Design review of a nanobody against a Paraburkholderia DUF3168 protein

The nanobody covered a surface formed mostly by beta strands of the DUF3168 domain-containing protein from Paraburkholderia, where threonines and hydrophobic side chains lay alongside several acidic residues. All structures and binding outcomes described here were computed predictions, and none was measured.

Target sequence, possibly one domain of the protein: MSLKADIYAALVAILPNSHNVELPPDPTWPALVYTTHTDEESGWVMGGGYDLHTVTIAILGRDTDENTALRDQIVEAFEQMDDFLLVESEGDSNFEGAAAVYAYLIMIQLRTRRP

Starting nanobody: EVQLVESGGGLVQPGGSLRLSCAASGFIFSIFVMYWVRQAPGKGLEWVSEIDPIGGKAKYPDSVKGRFTISRDNAKNTLYLQMNSLRPEDTAVYYCAKDNPDSNRIEDLYRGQGTLVTVSS

Co-folded model of the target and the binder:
């Protein structure tokens, strides 16, 4: 199973309302939306050919306590992945797509070895 | 539809400063890594700056480090580039760019129309 499929499976297991890149029409809350950015042969590779993947996950919801609980579940799930490197950054953000919806962002780095 | 509209370019003397802006719409701005890239006359695209979705970390190549500052305002869906100590070699069309999660190639980034910066006496 590819890394992208592993990411999707982990998020849907936490919240079925999980989407890559963009929300569906008429979205419901809470929702997770995420992107993956991959750096090849970055200056951060030690000892050879690795890819660094940054997964940026937005938790979008109206209940900040629920958003915090989702944040904890997401970090725990990614920390258990073999490819997990670190939580690079996280914090509150803005979402203007719907009234009274709060955003919390998590940036997680994964590292895969190139064959 | 993704739209990125750059502004703030112009003619400036060496040592001068300019501030570029980029208005973004049609996507969830706050979840994407954003970039400035540039293309000098007769040259390929060059990465100029990168900022994480939260705005906490920025990256620069050595050629602009210490002179250029990328920033973002997620409440206004706006990306900025402050350019100081400009040099003639900074002359280029500057593009605001949104990350393309399907490709690592600079040419595959989603770019606006660009804004021309000319650094000349």

Numbering runs sequentially along each chain and follows no antibody scheme. Each round mutated the parent, meaning the best binder so far.

Round 1. I28L changed a CDR1 residue that rested against target L23 and V33. The prediction was that, should it be made, recognition of the target would continue about unaltered. Leucine kept target V33 and exchanged L23 for F95, apparently an even hydrophobic trade. The starting design remained the parent.

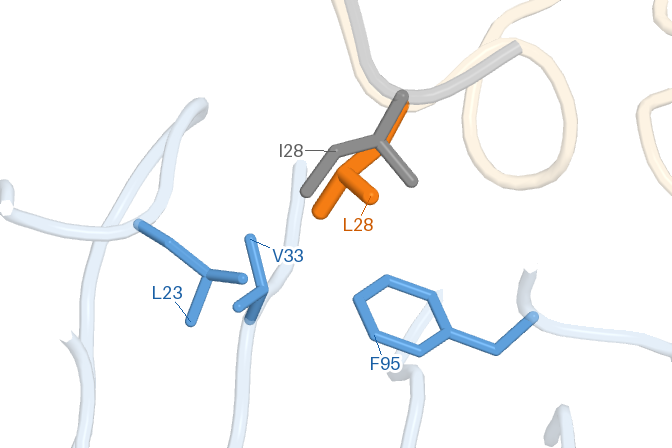
I28L beside target L23, V33 and F95, with the old side chain gray, the new one orange and target residues blue. In every panel, a dashed line is a polar contact in that particular model; a bond that most other predictions lack is treated as absent in the text.

Round 2. S30G+I31G+I54M+K57L spanned CDR1 and CDR2. S30 had grazed target S93, N94 and L105, while I31 lay on target V33 and T35, with a backbone hydrogen bond to the latter. I54 had covered target S89, L105 and M107, and K57 formed a salt bridge with target E88. The set was expected to weaken binding greatly and was dropped. No reliable pose emerged; lost packing and charge pairing were plausible but inseparable causes.

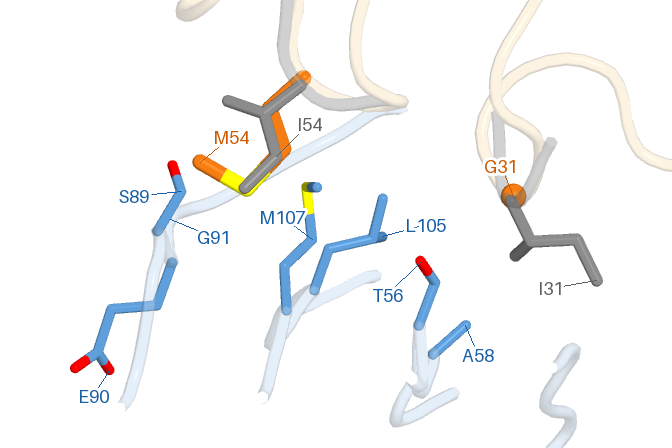
I31G and I54M overlaid on the parent's pose, near target T56, A58, S89, L105 and M107.

Round 3. D102K reversed a CDR3 charge that only brushed target K4. Predicted affinity decreased relative to the parent, which was retained. The lysine found no lasting partner, and binder K57 stopped packing against target E88. A positive charge near target K4 may have been unfavorable.

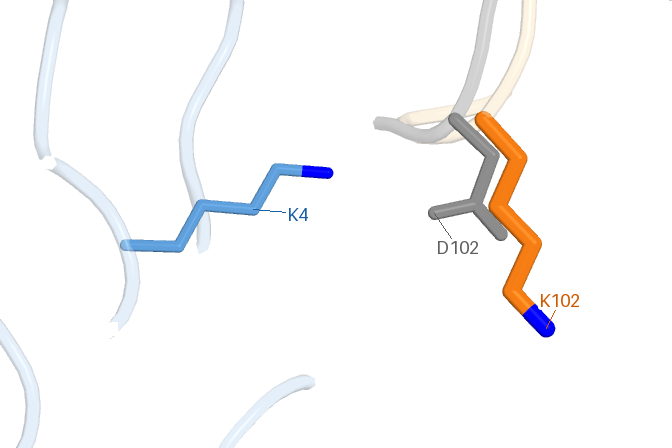
D102K beside target K4.

Round 4. S30D+F32Y+I54V+P101Y revisited S30 and I54 and added F32, which lay against target V21 and T35, and P101, which skimmed target K4, V21 and T36. Against the parent, it likely lost heavily on binding and was discarded. The binder could not be placed with confidence, so contacts offered no explanation.

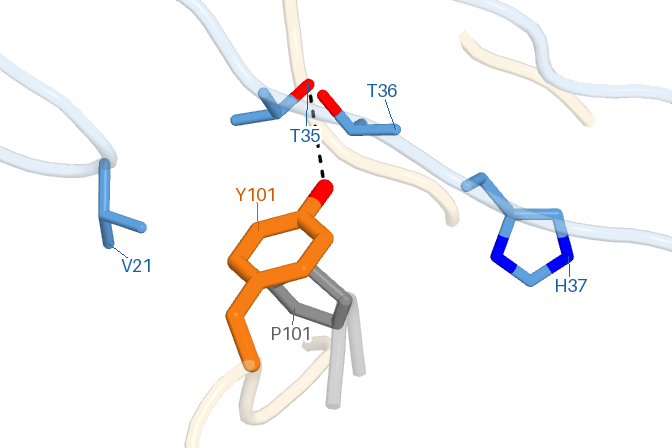
P101Y with target V21, T35, T36 and H37.

Round 5. N104Y replaced a CDR3 residue that touched and hydrogen-bonded to target E40. Should it be made, the modelling suggested, recognition would stay much the same, so the parent stood. Tyrosine held no steady contact and binder K57 lost its packing with target E88, while binder A75 gained target N94. The hydrogen bond therefore seemed dispensable.

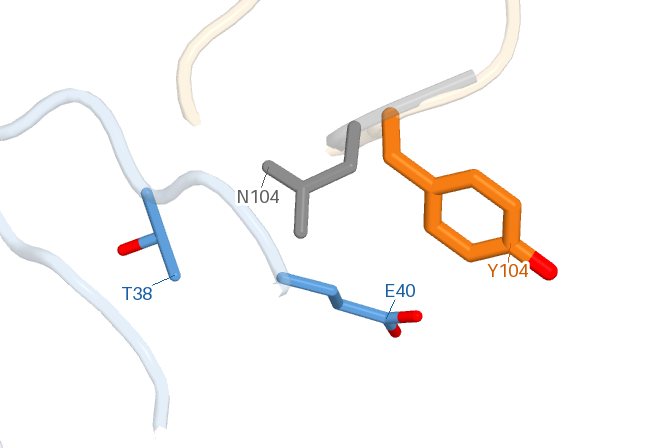
N104Y with target T38 and E40.

Round 6. I28V+Y35H+K57N+P101Y shortened the side chain on target L23 and V33, removed the lysine paired with target E88, and altered two light contacts, including that of binder Y35 with target H37. It was expected to weaken binding and was not kept. Without a dependable pose, the missing salt bridge was only one candidate cause.

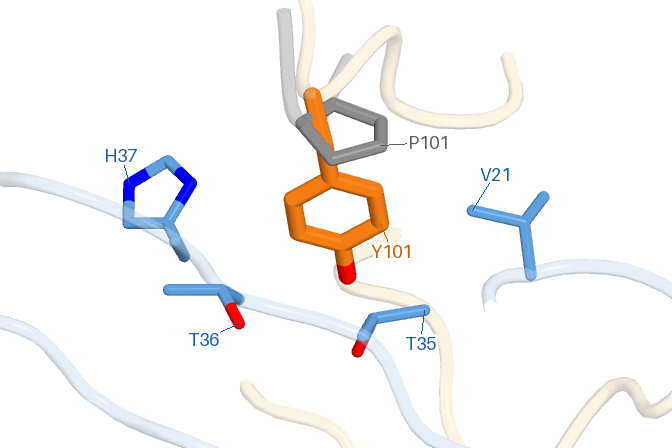
P101Y near target V21, T35, T36 and H37.

Round 7. I54H changed only the CDR2 residue seated on target S89, L105 and M107. Computed affinity fell relative to the parent, and isoleucine stayed. The pose was uncertain, but a polar ring probably suited the target's leucine and methionine less well than an aliphatic side chain did.

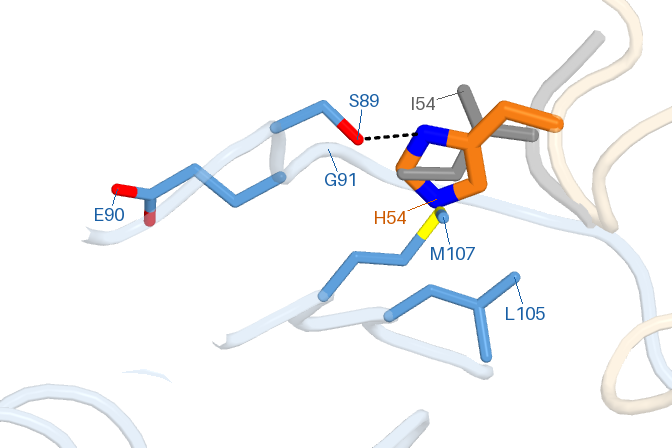
I54H among target S89, E90, G91, L105 and M107.

Round 8. S30R put arginine where serine had lightly met target S93, N94 and L105. Against the parent, it likely lost on binding by a wide margin and was set aside. No trustworthy pose resulted, perhaps because this edge of the interface could not accommodate a long, charged side chain.

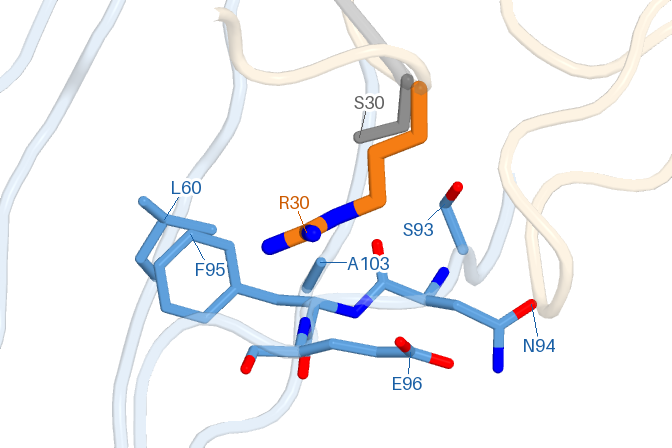
S30R overlaid on the parent's pose, near target L60, S93, N94, F95 and E96.

Round 9. I28K+S30R+I54K+K57L combined that arginine with lysines at two hydrophobic contacts, facing target L23 and V33 and target L105 and M107, and removed the charge opposite target E88. Should these be made, recognition was predicted to deteriorate sharply, and the parent stayed. The pose was unresolved. Burying charge may have hurt, although S30R alone had already produced a large loss.

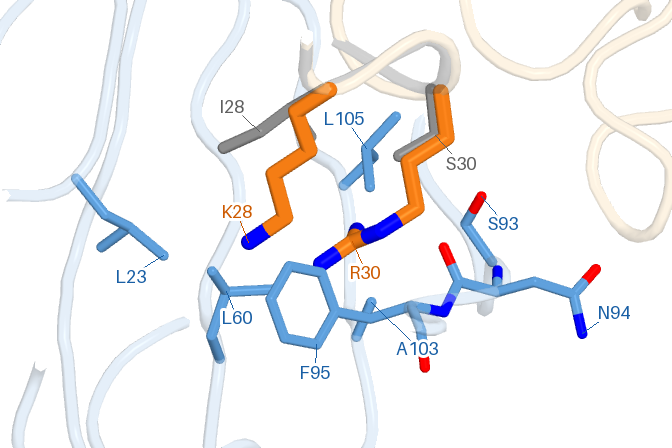
S30R and I28K overlaid on the parent's pose, near target L23, S93, N94, F95 and L105.

Round 10. I31Y enlarged the CDR1 residue lying on target V33 and T35. It was expected to weaken binding severely and was rejected. There was no convincing pose to inspect, but a rigid ring plausibly fitted poorly where the binder's backbone approached the target strand.

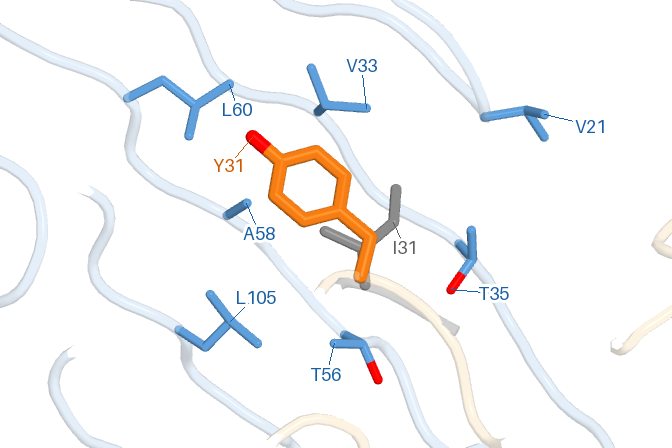
I31Y overlaid on the parent's pose, among target V33, T35, T56, A58 and L105.

Round 11. I28L+I31M+D52L+P101T changed both isoleucines touching target V33, the aspartate against target M107 and the proline near target K4. Predicted affinity increased, and this variant became the parent. Binder L28 reached target F95, while M31 kept the earlier contacts and extended to target Y34, T56, I57, A58 and L105. Binder L52 grazed target T54, M107 and Q109, and T101 made a backbone hydrogen bond to target K4. That bond may have helped, as may removing an acid near target M107 and E88, but no mutation could be credited alone.

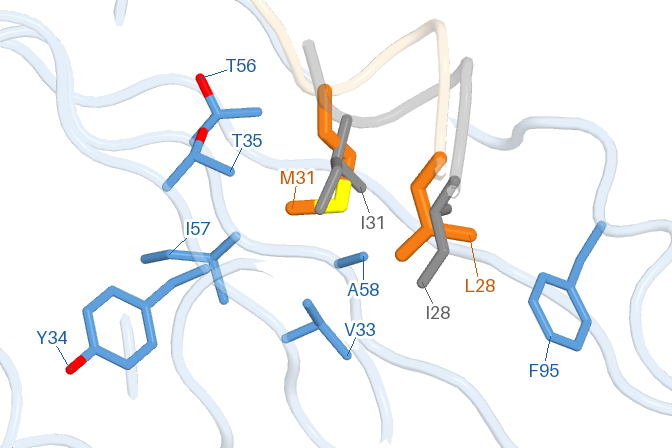
I31M and I28L with target V33, Y34, T35, T56, I57, A58 and F95.

Round 12. V33H replaced the binder's CDR1 valine resting on target H37. Against the parent, it likely tied on binding and was not adopted. Histidine kept that contact and added target T54, and binder I54 gained target I106. However, binder F32 and P53 lost their packing with target V21 and T56 respectively, so gains and losses may have cancelled.

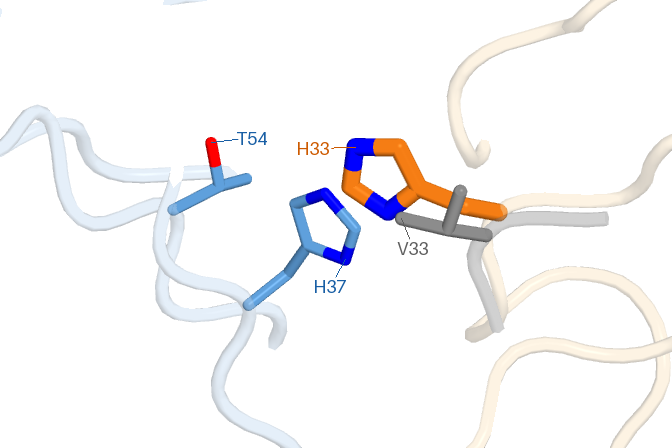
V33H with target H37 and T54.

Round 13. M31L+Y35F+G56I+D102F altered the broadly packed methionine, the tyrosine brushing target H37, a glycine without steady contact, and an aspartate that now formed a salt bridge with target K4. Should they be made, modelled recognition would deteriorate greatly, so none was kept. Binder L31 lost target Y34 and I57, F35 settled against target H37, and neither I56 nor F102 engaged the target. The lost salt bridge or reduced CDR2 flexibility could have contributed.

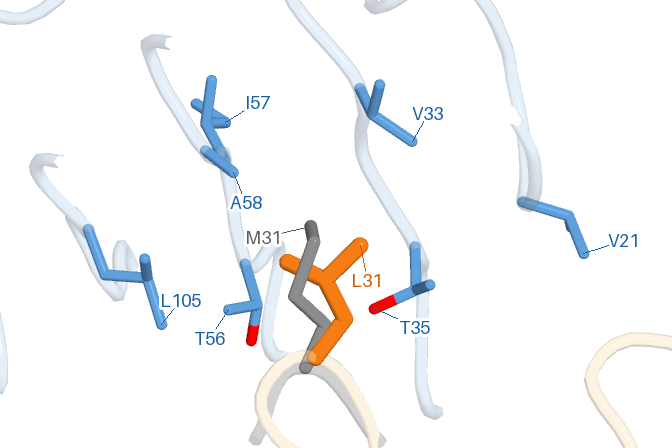
M31L among target V33, T35, T56, I57, A58 and L105.

Round 14. F32H+L52K+T101P+N104S changed the ring on target V21 and T35, the leucine near target M107, the threonine bonded to target K4 and an asparagine skimming target T38. It was expected to weaken binding greatly and was dropped. Binder K52 gained a salt bridge to target E88, but H32 made only glancing contact, P101 and S104 held none, and D99 lost its hydrogen bond to target H37. These losses presumably outweighed the new charge pair.

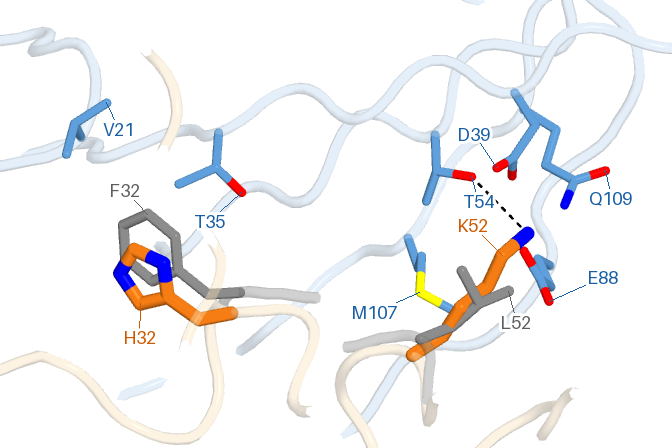
L52K and F32H with target V21, T35, T54, E88 and M107.

Round 15. M31I restored the original residue where methionine had spread across target V33 to T35, T56 to A58 and L105. Predicted affinity rose far above the parent's, making this the new parent. Isoleucine kept the backbone hydrogen bond and most of the packing but gave up target I57 and A58, and binder L28 left target V33. The contacts did not explain the gain; a compact, beta-branched side chain may have fitted with less strain or less loss of freedom. Round 11 had apparently succeeded despite its methionine.

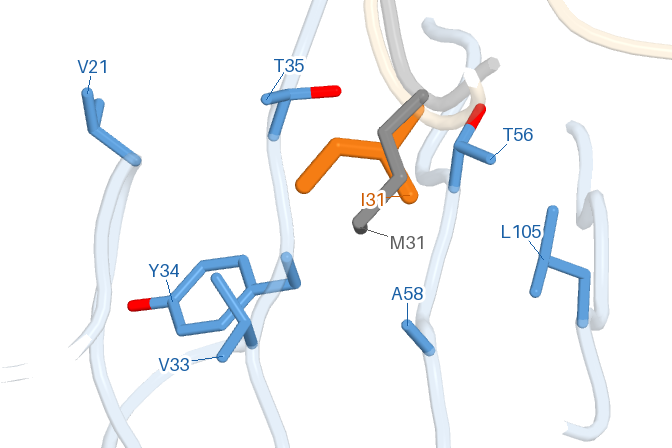
M31I among target V33, Y34, T35, T56, A58 and L105.

Round 16. I31F replaced that isoleucine, now against target V33, Y34, T35, T56 and L105. Against the parent, it likely lost badly on binding, and isoleucine was retained. The ring reached target I57 and A58, but the backbone hydrogen bond to target T35 disappeared. Binder S30, E50 and K59 gained contacts, while L28, L52 and K57 lost packing. As suspected for tyrosine, the ring's bulk probably disturbed how the binder sat.

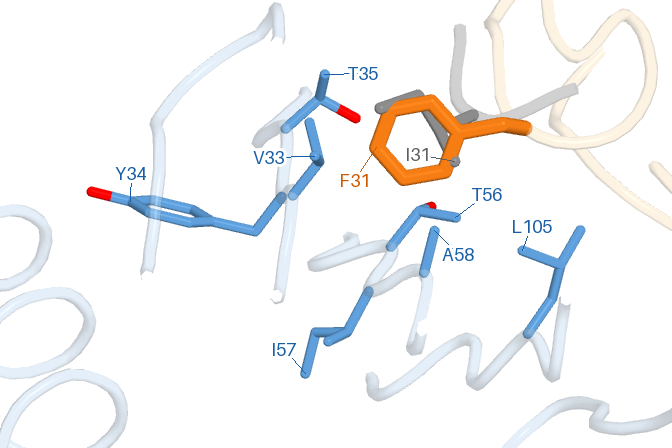
I31F among target V33, Y34, T35, T56, I57, A58 and L105.

Round 17. V33L+L52K+G55K+N104G changed residues that respectively lay on target H37 and M107 and brushed target S89 and T38. Should the set be made, recognition was predicted to deteriorate steeply, so the parent was kept. Binder L33 and K55 made much the same contacts as before, G104 made none, and I54 gained target T56 and I106. Binder K52 still touched target M107 and paired with target E88, but K57 lost that partner, suggesting that the two lysines competed.

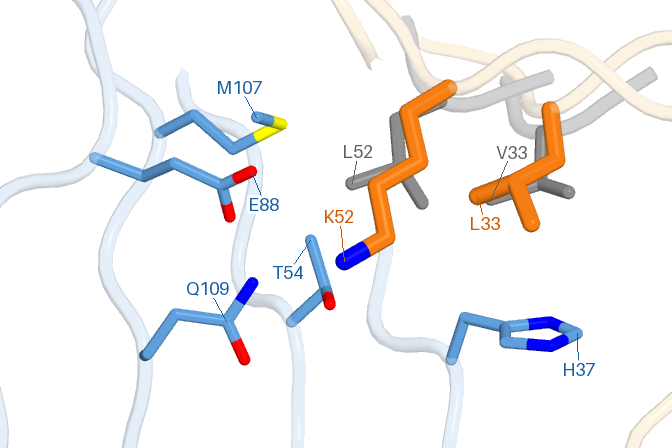
L52K and V33L with target H37, T54, E88, M107 and Q109.

The best design came from round 15 and differed from the start by I28L+D52L+P101T. It was predicted to bind far better than the starting nanobody, with a confidently modelled interface.

Final nanobody: EVQLVESGGGLVQPGGSLRLSCAASGFLFSIFVMYWVRQAPGKGLEWVSEILPIGGKAKYPDSVKGRFTISRDNAKNTLYLQMNSLRPEDTAVYYCAKDNTDSNRIEDLYRGQGTLVTVSS

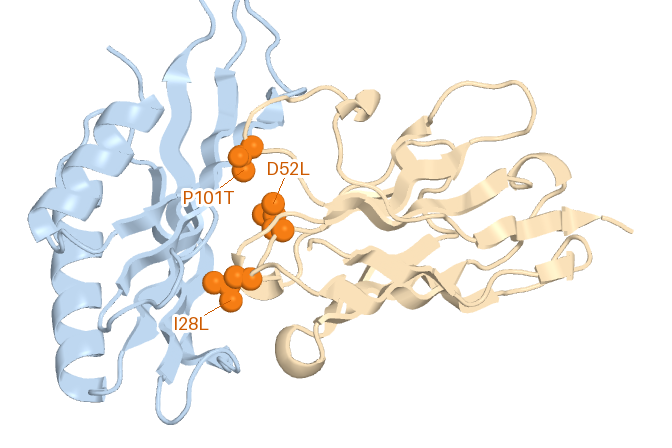
The final complex, with the target pale blue, the binder pale orange and the side chains of I28L+D52L+P101T as orange spheres.

The predictions favored isoleucine at binder position 31, packed against the strands with a backbone hydrogen bond to target T35. Hydrophobic contacts surrounded it: binder F32 on target V21 and T35, and binder L52, P53 and I54 around target M107. Binder position 28 accepted leucine or isoleucine, while the benefits of L52 and T101 were never separated. Polar contacts completed the interface, with binder K57 and K59 pairing with target E88 and D39, and binder D99 and T101 hydrogen-bonding to target H37 and K4.

On the binder, single mutations argued against aromatic rings at 31, arginine in place of the small S30, histidine at 54 and lysine at 102. Lysine at 52 and removal of K57 were disfavored only in combinations. Overall, the predictions favored close aliphatic fit and a preserved backbone hydrogen bond over larger side chains that merely touched more of the target.